Q: The target is a STAS/SEC14 domain-containing protein from an unclassified Thalassotalea.

Target sequence: MSTDDFHICSTSDVLLLTFDEDWALDGYKNRFGESLLEHAKEFNDKKWAVIDDISNWPIKIPEEMEMCNELATRCVEKGFRHCAVCGQEYAISKWMMNKVIPNKVEIAYFDSLSEAKNWLSSLGYNTNFQ

Starting nanobody, numbered sequentially along the chain: EVQLVESGGGLVQPGGSLRLSCAASGRIDRTLFVGWYRQAPGKGRELVAGIIVYLGFIGYADSVKGRFTISRDNAKNTLYLQMNSLRPEDTAVYYCAFLILRSRGGRYRRIQYWGQGTLVTVSS

Predicted complex (target, then binder):
Amino acid sequence: MSTDDFHICSTSDVLLLTFDEDWALDGYKNRFGESLLEHAKEFNDKKWAVIDDISNWPIKIPEEMEMCNELATRCVEKGFRHCAVCGQEYAISKWMMNKVIPNKVEIAYFDSLSEAKNWLSSLGYNTNFQ
Amino acid sequence: EVQLVESGGGLVQPGGSLRLSCAASGRIDRTLFVGWYRQAPGKGRELVAGIIVYLGFIGYADSVKGRFTISRDNAKNTLYLQMNSLRPEDTAVYYCAFLILRSRGGRYRRIQYWGQGTLVTVSS
Repeated sequence: MSTDDFHICSTSDVLLLTFDEDWALDGYKNRFGESLLEHAKEFNDKKWAVIDDISNWPIKIPEEMEMCNELATRCVEKGFRHCAVCGQEYAISKWMMNKVIPNKVEIAYFDSLSEAKNWLSSLGYNTNFQ
Repeated sequence: EVQLVESGGGLVQPGGSLRLSCAASGRIDRTLFVGWYRQAPGKGRELVAGIIVYLGFIGYADSVKGRFTISRDNAKNTLYLQMNSLRPEDTAVYYCAFLILRSRGGRYRRIQYWGQGTLVTVSS
């Protein structure tokens, strides 16, 4: 039985992140970051992007915000440059994402996965997931 | 264990103003977020304005920016929403919400408490 509360799908230069309901923050902290960085190794430090489906994200506590920012900073060191967010469009979610995501990363918000894919494709990224 | 009591709704003409209040009582320590939501007939509940407490960050829905102001009186444990330049599309039941962090068995749990709602009608 899978114990992961998150799913990562990849193309040659994009990661699609989704999360299950009832996702446990303890599991997210320890396994998500490691899994994300492992997938990012396949990009060989070239420019890459994320589609972040935050439909099931809770409002984070300060410790979680710090951990997310540290992870995103490590991703920038490895070529992370664009973040397309979908699933929630609340002003609160935008605030939190803007605080977590480093300034080097261009972040944009969309109503749907299709719109997020279109934006990244317009920037030259491969959004054809299997 | 947390009670939220809303007041200040009513009937108002377009262009008018109302001030909503939400008095909180009970165990409200460790509050992460406080906000006002609204639900118009036949529509989903939407966040109108909120405060992420530990950040001191205040945010508004685009539809109310410049017209609504959220504020908080910590001494009275009261949340306010000042609504100016009201429009018919602001007609909705407005709900106060407090998101509170609880510890149970060494784990964090986030509990959302809601008020019962107060009706705002903007009509000629």

A: All structures and binding outcomes here come from computational prediction, and none from an assay.

Q: What happens with Phe33Trp, in the binder's CDR1?

A: Phe33 rests against the target's Ile59 and Ile92. The variant underperforms in silico and is set aside. It has no reliable docked position, perhaps because the larger indole cannot fit beside those isoleucines.

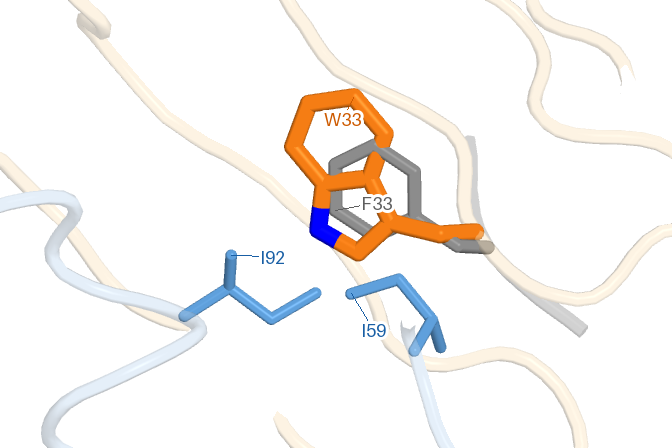
Phe33Trp beside target Ile59 and Ile92, with the old side chain gray, the new one orange and target residues blue. The close-ups each come from a single predicted structure, whose polar contacts are dashed; only those that persist from model to model count as bonds in the text.

Q: And Ile52Arg/Ile58Gly, in CDR2?

A: Ile52 lies against target Ile92 and Trp95, while Ile58 only grazes Trp95. Predicted binding is reduced, so the baseline stays. The binder's placement becomes uncertain. A charge on this hydrophobic patch could be responsible, as could the loop flexibility that glycine adds.

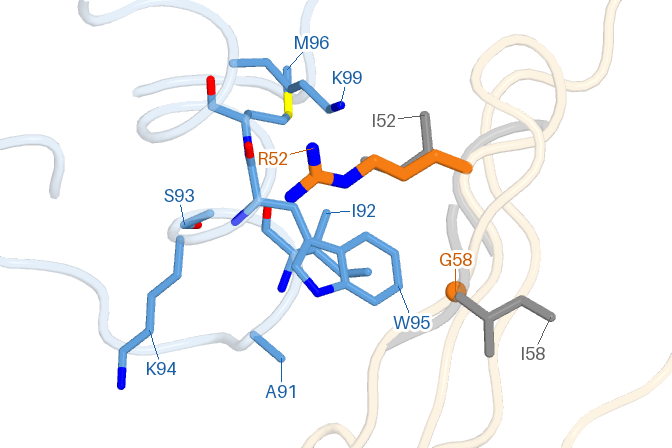
Ile52Arg/Ile58Gly laid onto the earlier pose, near target Ile92, Trp95 and Met96.

Q: What about Arg110Tyr, in CDR3?

A: Arg110 hydrogen-bonds to the backbone of target Ile59 and forms a salt bridge with Glu64. The edit is predicted to stabilize the complex, and the variant becomes the baseline. In a shifted pose, tyrosine keeps the backbone bond, hydrogen-bonds to target Trp57 and Glu64, and lies against Trp23, Trp57, Pro58 and Ile59. The ring probably helps by covering more surface while preserving polar links. Some contacts elsewhere go, but framework Tyr37 gains a hydrogen bond to target Glu89.

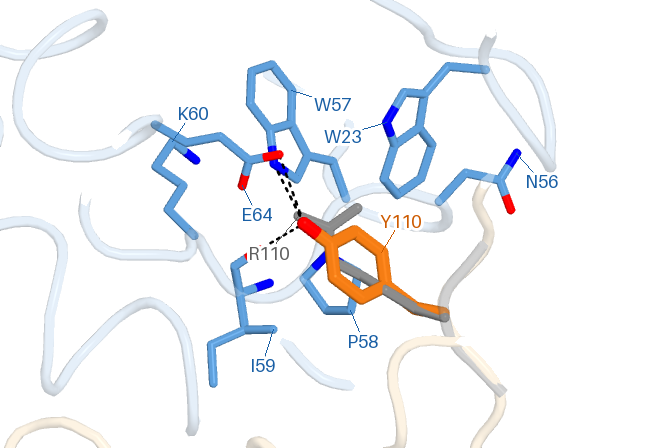
Arg110Tyr near target Trp23, Trp57, Ile59 and Glu64, with the old binder laid onto the new pose.

Q: How does Val34Ile/Tyr54Phe/Gln112Arg fare?

A: Val34 in CDR1 has no consistent target contact. Tyr54 in CDR2 hydrogen-bonds to the backbone of target Lys60 and touches Ile61, Pro62 and Met65, and Gln112 in CDR3 brushes Glu89. Predicted binding improves, and all three edits carry forward. Ile34 stays off the interface, Phe54 meets target Lys60, Ile61 and Pro62 without the hydrogen bond, and Arg112 forms a salt bridge with Glu89. That charge pair is a plausible contributor, though no edit is isolated.

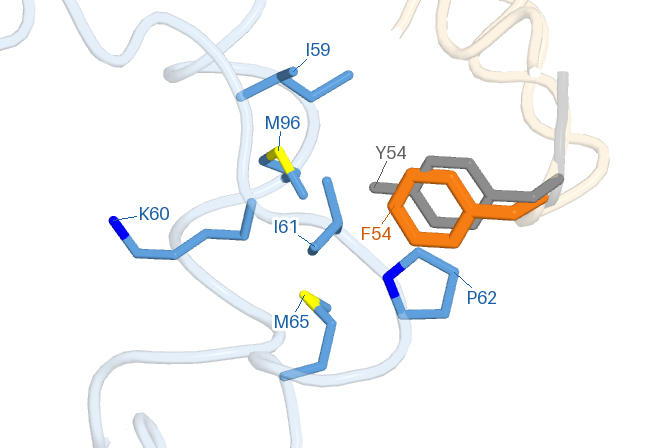
Tyr54Phe beside target Lys60, Ile61, Pro62 and Met65.

Q: What does Phe57Met/Tyr108Asp/Tyr110Lys do?

A: Phe57 in CDR2 touches target Trp95. Tyr108 in CDR3 contacts Trp23 and Leu25, with a backbone-to-backbone bond to Trp23, and Tyr110 covers Trp23 and Asn56 through Ile59. The variant is predicted to destabilize the complex greatly and is dropped. As the pose moves, Met57 keeps target Trp95, Asp108 has just a backbone bond to Leu25, and Lys110 bonds to the Ile59 backbone and pairs with Glu64. Losing the aromatic cover around Trp23 may be the cost.

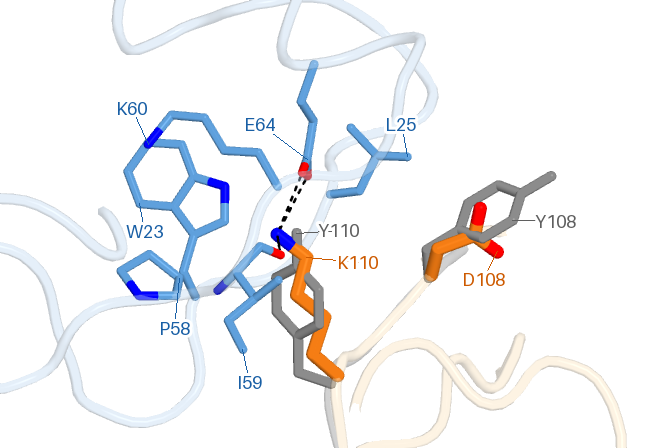
Tyr110Lys and Tyr108Asp near target Trp23, Leu25, Ile59 and Glu64, with the old binder laid onto the new pose.

Q: And Phe54Tyr/Leu101Val/Arg109Asn?

A: Phe54 sits along target Lys60 to Pro62. In CDR3, Leu101 touches target Trp23 and Ile61, and Arg109 forms salt bridges with Glu21 and Asp22. Predicted binding falls sharply, leaving the baseline in place. Tyr54 regains its bond to the Lys60 backbone, but Val101 no longer reaches Trp23 and Asn109 hardly meets Asp22. The binder's Arg107 and Tyr108 also lose links to that target loop, so a loosened CDR3 is a likely explanation.

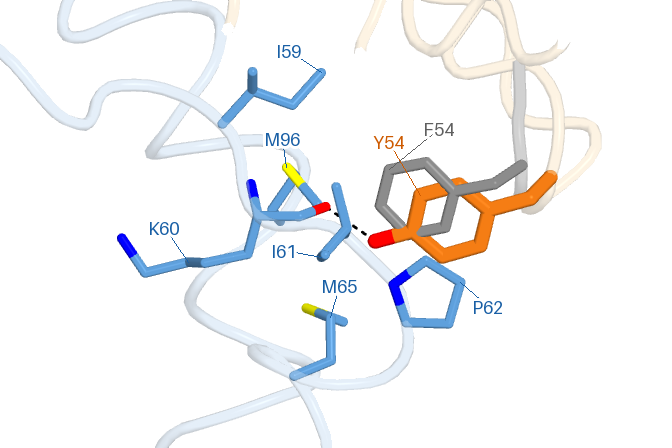
Phe54Tyr next to target Lys60, Ile61, Pro62 and Met65.

Q: What comes of Gly50Tyr/Gly106Leu/Arg109Met?

A: Gly50 in CDR2 skims target Trp95, Gly106 in CDR3 skims Trp23 to Leu25, and Arg109 pairs with Glu21 and Asp22. This variant underperforms badly in silico and is not kept. No dependable arrangement emerges. Methionine cannot form the salt bridges, and bulk at either glycine might crowd the interface, but the causes cannot be separated.

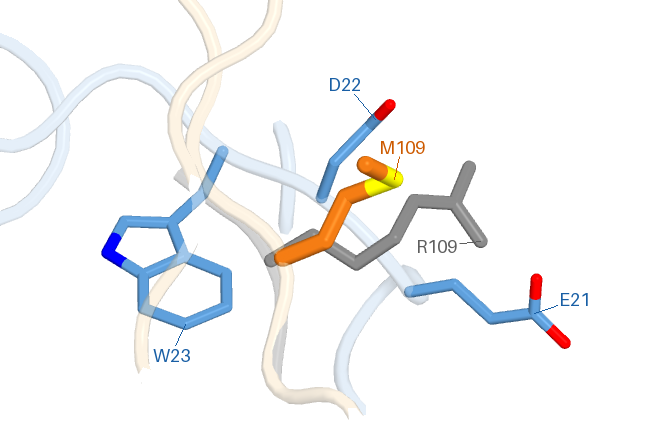
Arg109Met laid onto the earlier pose, beside target Glu21, Asp22 and Trp23.

Q: How about Phe33Val/Leu55Ala/Tyr110Arg?

A: Phe33 now touches target Ile92 and Trp95, Leu55 in CDR2 touches Lys99, and Tyr110 spans Trp23 and Asn56 through Ile59. The combination outperforms the baseline in silico and replaces it. The pose shifts, with Val33 against target Ile59 and Ile92 and Ala55 against Trp95. Arg110 touches Pro58, bonds to the Ile59 backbone and recovers the Glu64 salt bridge. The binder's Leu47 and Ile52 both pick up Ile92, so smaller side chains may let this face settle closer. Since tyrosine beat arginine earlier, the preference at 110 may depend on the other residues present.

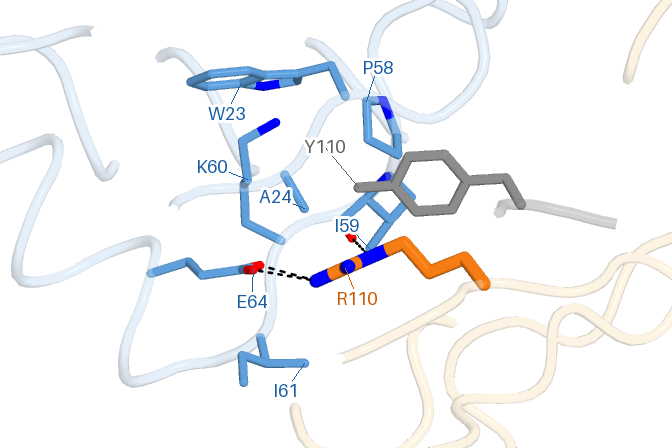
Tyr110Arg among target Trp23, Pro58, Ile59 and Glu64.

Q: What is the effect of Leu32Ile/Arg110Lys?

A: Leu32 in CDR1 contacts target Ile61, and Arg110 engages Pro58, the Ile59 backbone and Glu64. Predicted binding is essentially unchanged, and the baseline stands. Ile32 still meets Ile61, while Lys110 keeps Pro58 and the salt bridge but lacks the backbone bond. Retaining hydrophobicity at 32 and positive charge at 110 seems sufficient here.

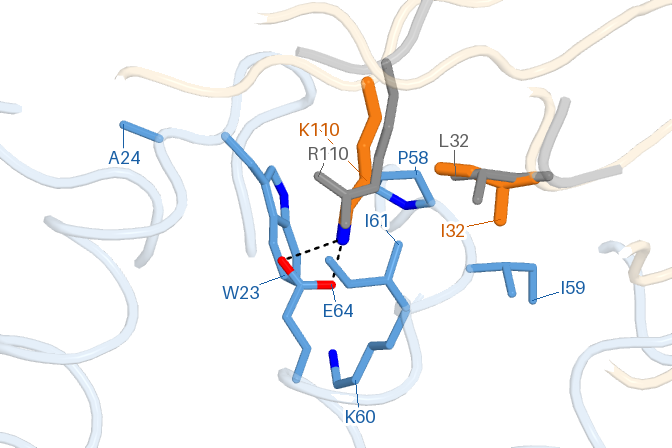
Arg110Lys and Leu32Ile near target Pro58, Ile59, Ile61 and Glu64.

Q: And Gly59Thr, in CDR2?

A: The binder's Gly59 makes only glancing contact with target Ala91 and Ile92. The edit is predicted to destabilize the complex severely and is discarded. Threonine touches Ala91, but framework Tyr37 and Leu47 both lose target Glu89. The branched side chain probably acts as a wedge where glycine allowed a close approach.

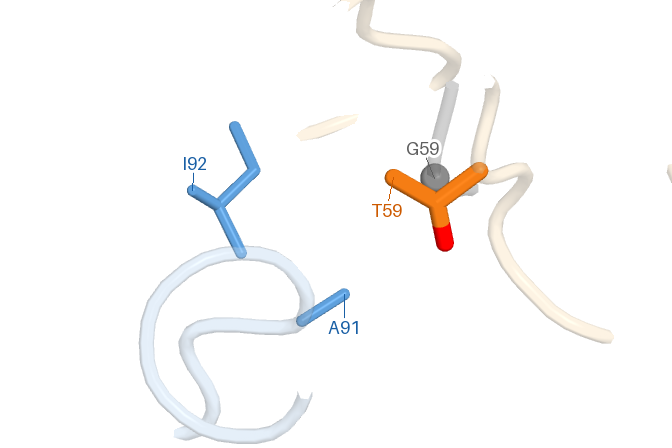
Gly59Thr beside target Ala91 and Ile92.

Q: What happens with Gly50Ala/Ile52Tyr/Gly59Ser?

A: Both glycines lightly touch target Ile92, Gly59 also grazes Ala91, and Ile52 lies against Ile92 and Trp95. Predicted binding is much reduced, so none of these edits stays. Ala50 has no lasting contact, Ser59 only brushes target Ala91, and Tyr52 trades Trp95 for Ile59. Binder Val33 loses Ile92 and Tyr37 loses Glu89, which suggests that the added bulk unseats this face.

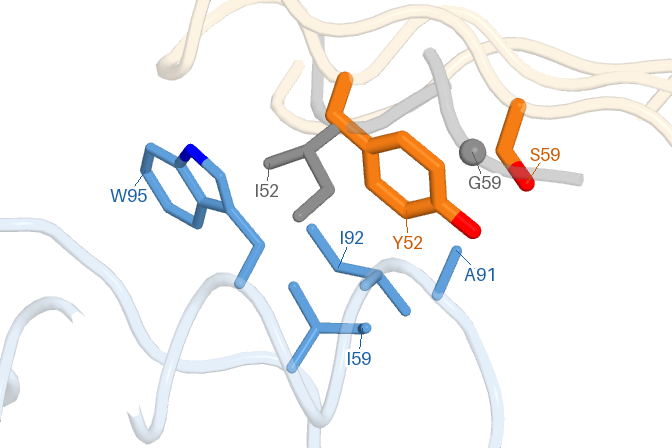
Ile52Tyr and Gly59Ser near target Ile59, Ala91, Ile92 and Trp95.

Q: What about Leu99Phe/Gly105Trp/Arg110Met, all in CDR3?

A: Leu99 rests on target Ile59, Gly105 has no regular partner, and Arg110 holds Pro58, the Ile59 backbone and Glu64. In silico the variant underperforms by a wide margin, and the baseline is retained. Phe99 scarcely reaches Ile59, Trp105 finds no steady contact, and Met110 touches Ile59 without any polar bond. The missing salt bridge and a poorer fit at 99 could both matter.

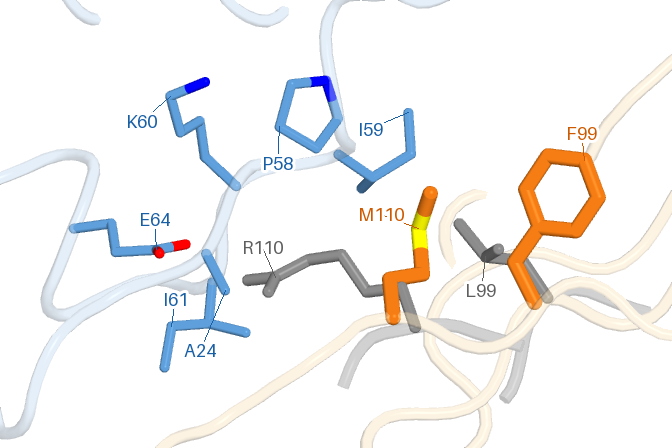
Arg110Met and Leu99Phe near target Pro58, Ile59 and Glu64.

Q: How does Leu101Ile/Arg110Glu do?

A: Leu101 is at the edge of contact with target Ile61, and Arg110 bonds to the Ile59 backbone and pairs with Glu64. Predicted binding drops steeply, and the variant is set aside. The complex has no well-defined geometry. Repulsion between Glu110 and target Glu64 is the natural suspect, although Ile101 may contribute.

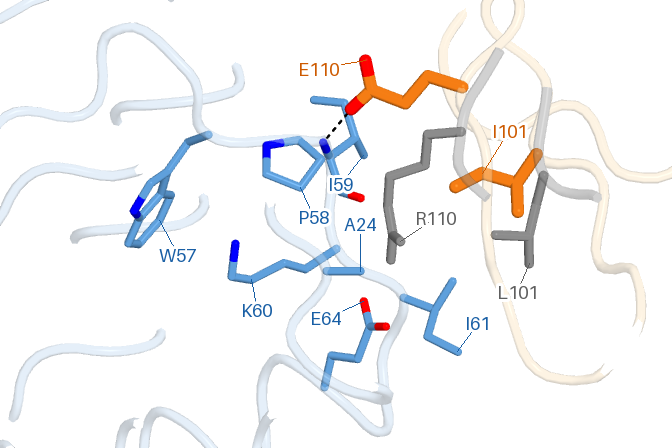
Arg110Glu and Leu101Ile near target Ile59, Ile61 and Glu64.

Q: And Phe57Tyr/Gly105Leu?

A: Phe57 lies against target Ile92 and Trp95, while Gly105 has no consistent contact. The pair is predicted to stabilize the complex and enters the baseline. Tyr57 keeps the same partners and Leu105 gains none, so the contacts do not explain the improvement.

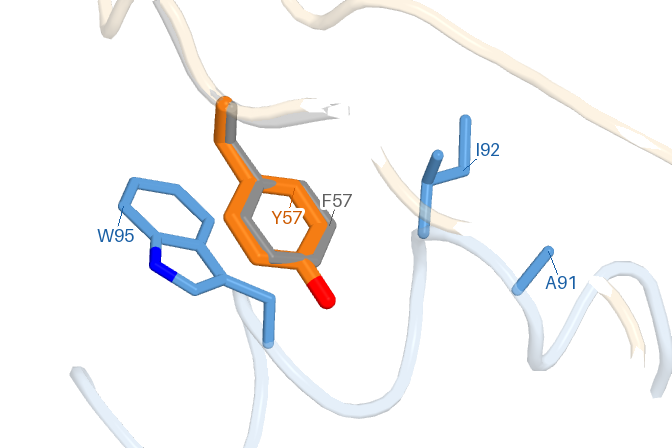
Phe57Tyr beside target Ala91, Ile92 and Trp95.

Q: What does Val33Phe/Phe54Tyr/Tyr57Phe do?

A: Val33 touches target Ile59 and Ile92, Phe54 touches Pro62 and Met65, and Tyr57 touches Ile92 and Trp95. Restoring these starting residues reduces predicted binding, so the baseline holds. Phe33 and Phe57 keep the same partners, and Tyr54 bonds to the target's Lys60 backbone but leaves Met65. Framework Tyr37 loses Glu89 and Leu47 loses Ala91, hinting at poorer seating overall.

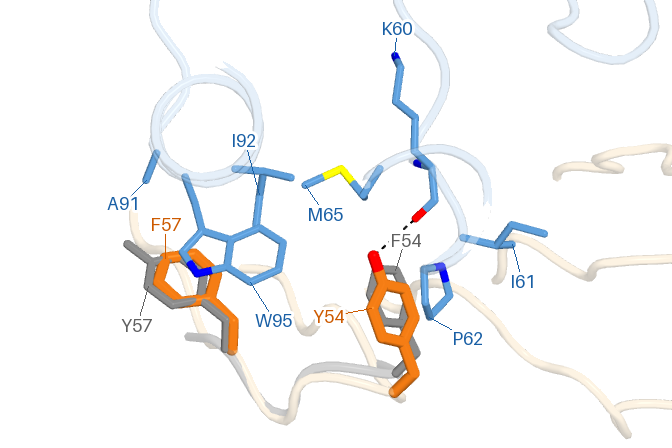
Phe54Tyr and Tyr57Phe near target Lys60, Pro62, Ile92 and Trp95.

Q: How does Gly50Trp/Leu99Ile/Arg112Pro fare?

A: Gly50 grazes target Ile92, Leu99 contacts Ile59, and Arg112 pairs with Glu89. The variant underperforms in silico and goes no further. Trp50 reaches target Ala91 and Ile92, and Ile99 keeps Ile59. However, Pro112 has no steady partner, and binder Tyr37 and Leu47 also let go of Glu89. Those losses probably outweigh the new packing.

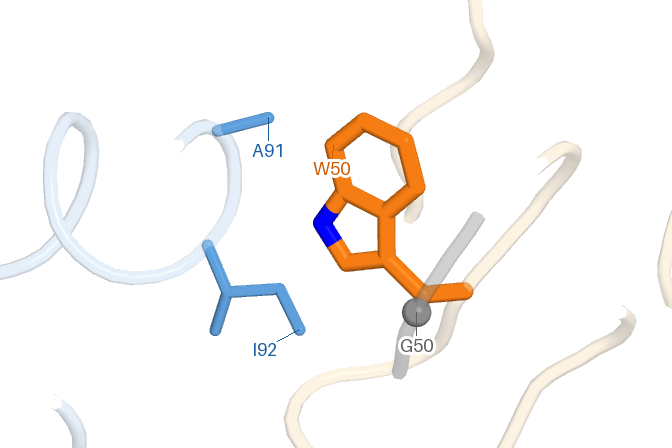
Gly50Trp beside target Ala91 and Ile92.

Q: And Ala55Phe/Tyr57Phe?

A: Ala55 touches target Trp95, and Tyr57 touches Ile92 and Trp95. These edits are predicted to destabilize the complex and are not adopted. Phe55 spreads across target Pro62, Met65 and Trp95, while binder Phe54 loses Met65 and Phe57 lacks the Ile92 contact. The rings at 54 and 55 may compete for space, though the edit at 57 could also be responsible.

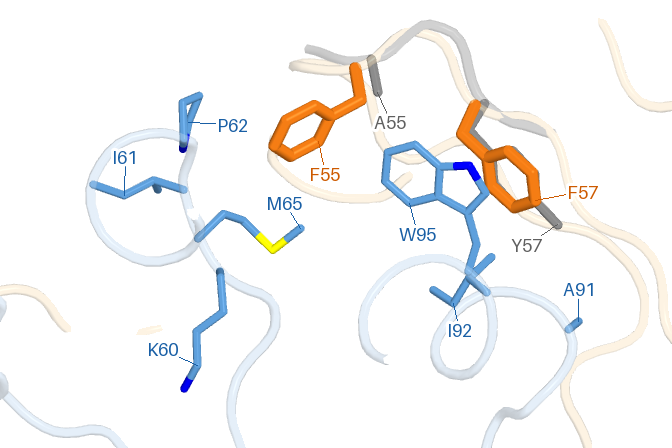
Ala55Phe and Tyr57Phe near target Pro62, Met65, Ile92 and Trp95.

Q: Which design is best overall?

A: It is the baseline carrying Phe33Val/Val34Ile/Tyr54Phe/Leu55Ala/Phe57Tyr/Gly105Leu/Gln112Arg, with position 110 back at its original arginine. Its interface is modelled with confidence, and its predicted binding is far better than that of the starting design.

Final sequence: EVQLVESGGGLVQPGGSLRLSCAASGRIDRTLVIGWYRQAPGKGRELVAGIIVFAGYIGYADSVKGRFTISRDNAKNTLYLQMNSLRPEDTAVYYCAFLILRSRLGRYRRIRYWGQGTLVTVSS

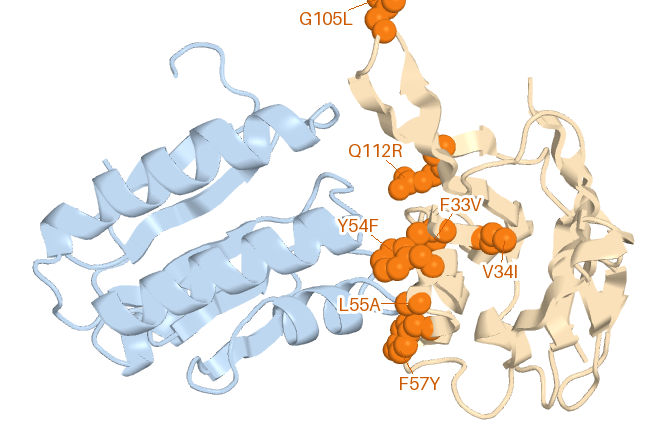
The whole final complex, with the target pale blue, the binder pale orange and side chains that differ from the start as orange spheres.

Q: What does this target want from a binder?

A: The predictions favor a close hydrophobic fit over target Ile59, Ile61, Ile92 and Trp95. Aliphatic side chains at binder positions 32, 33, 47, 52, 99 and 101 supply it, together with Phe54 against target Pro62 and Met65, a small Ala55 against Trp95, and Tyr57 over Ile92 and Trp95.

They also favor positive partners for the target's acids: Arg109 for Asp22, Arg112 for Glu89, and arginine or lysine at 110 for Glu64. Tyrosine can also serve at 110, with hydrogen bonds and broad packing in a shifted pose. Framework Tyr37 bonds to target Glu89, a link missing from several variants with weaker predicted binding.

The clearest things to avoid are tryptophan at 33 and threonine in place of the binder's Gly59, each unfavorable alone. Combined edits also argue, less firmly, against enlarging Gly50, putting arginine or tyrosine at 52, removing the charge at 109 or 112, and placing methionine or glutamate at 110.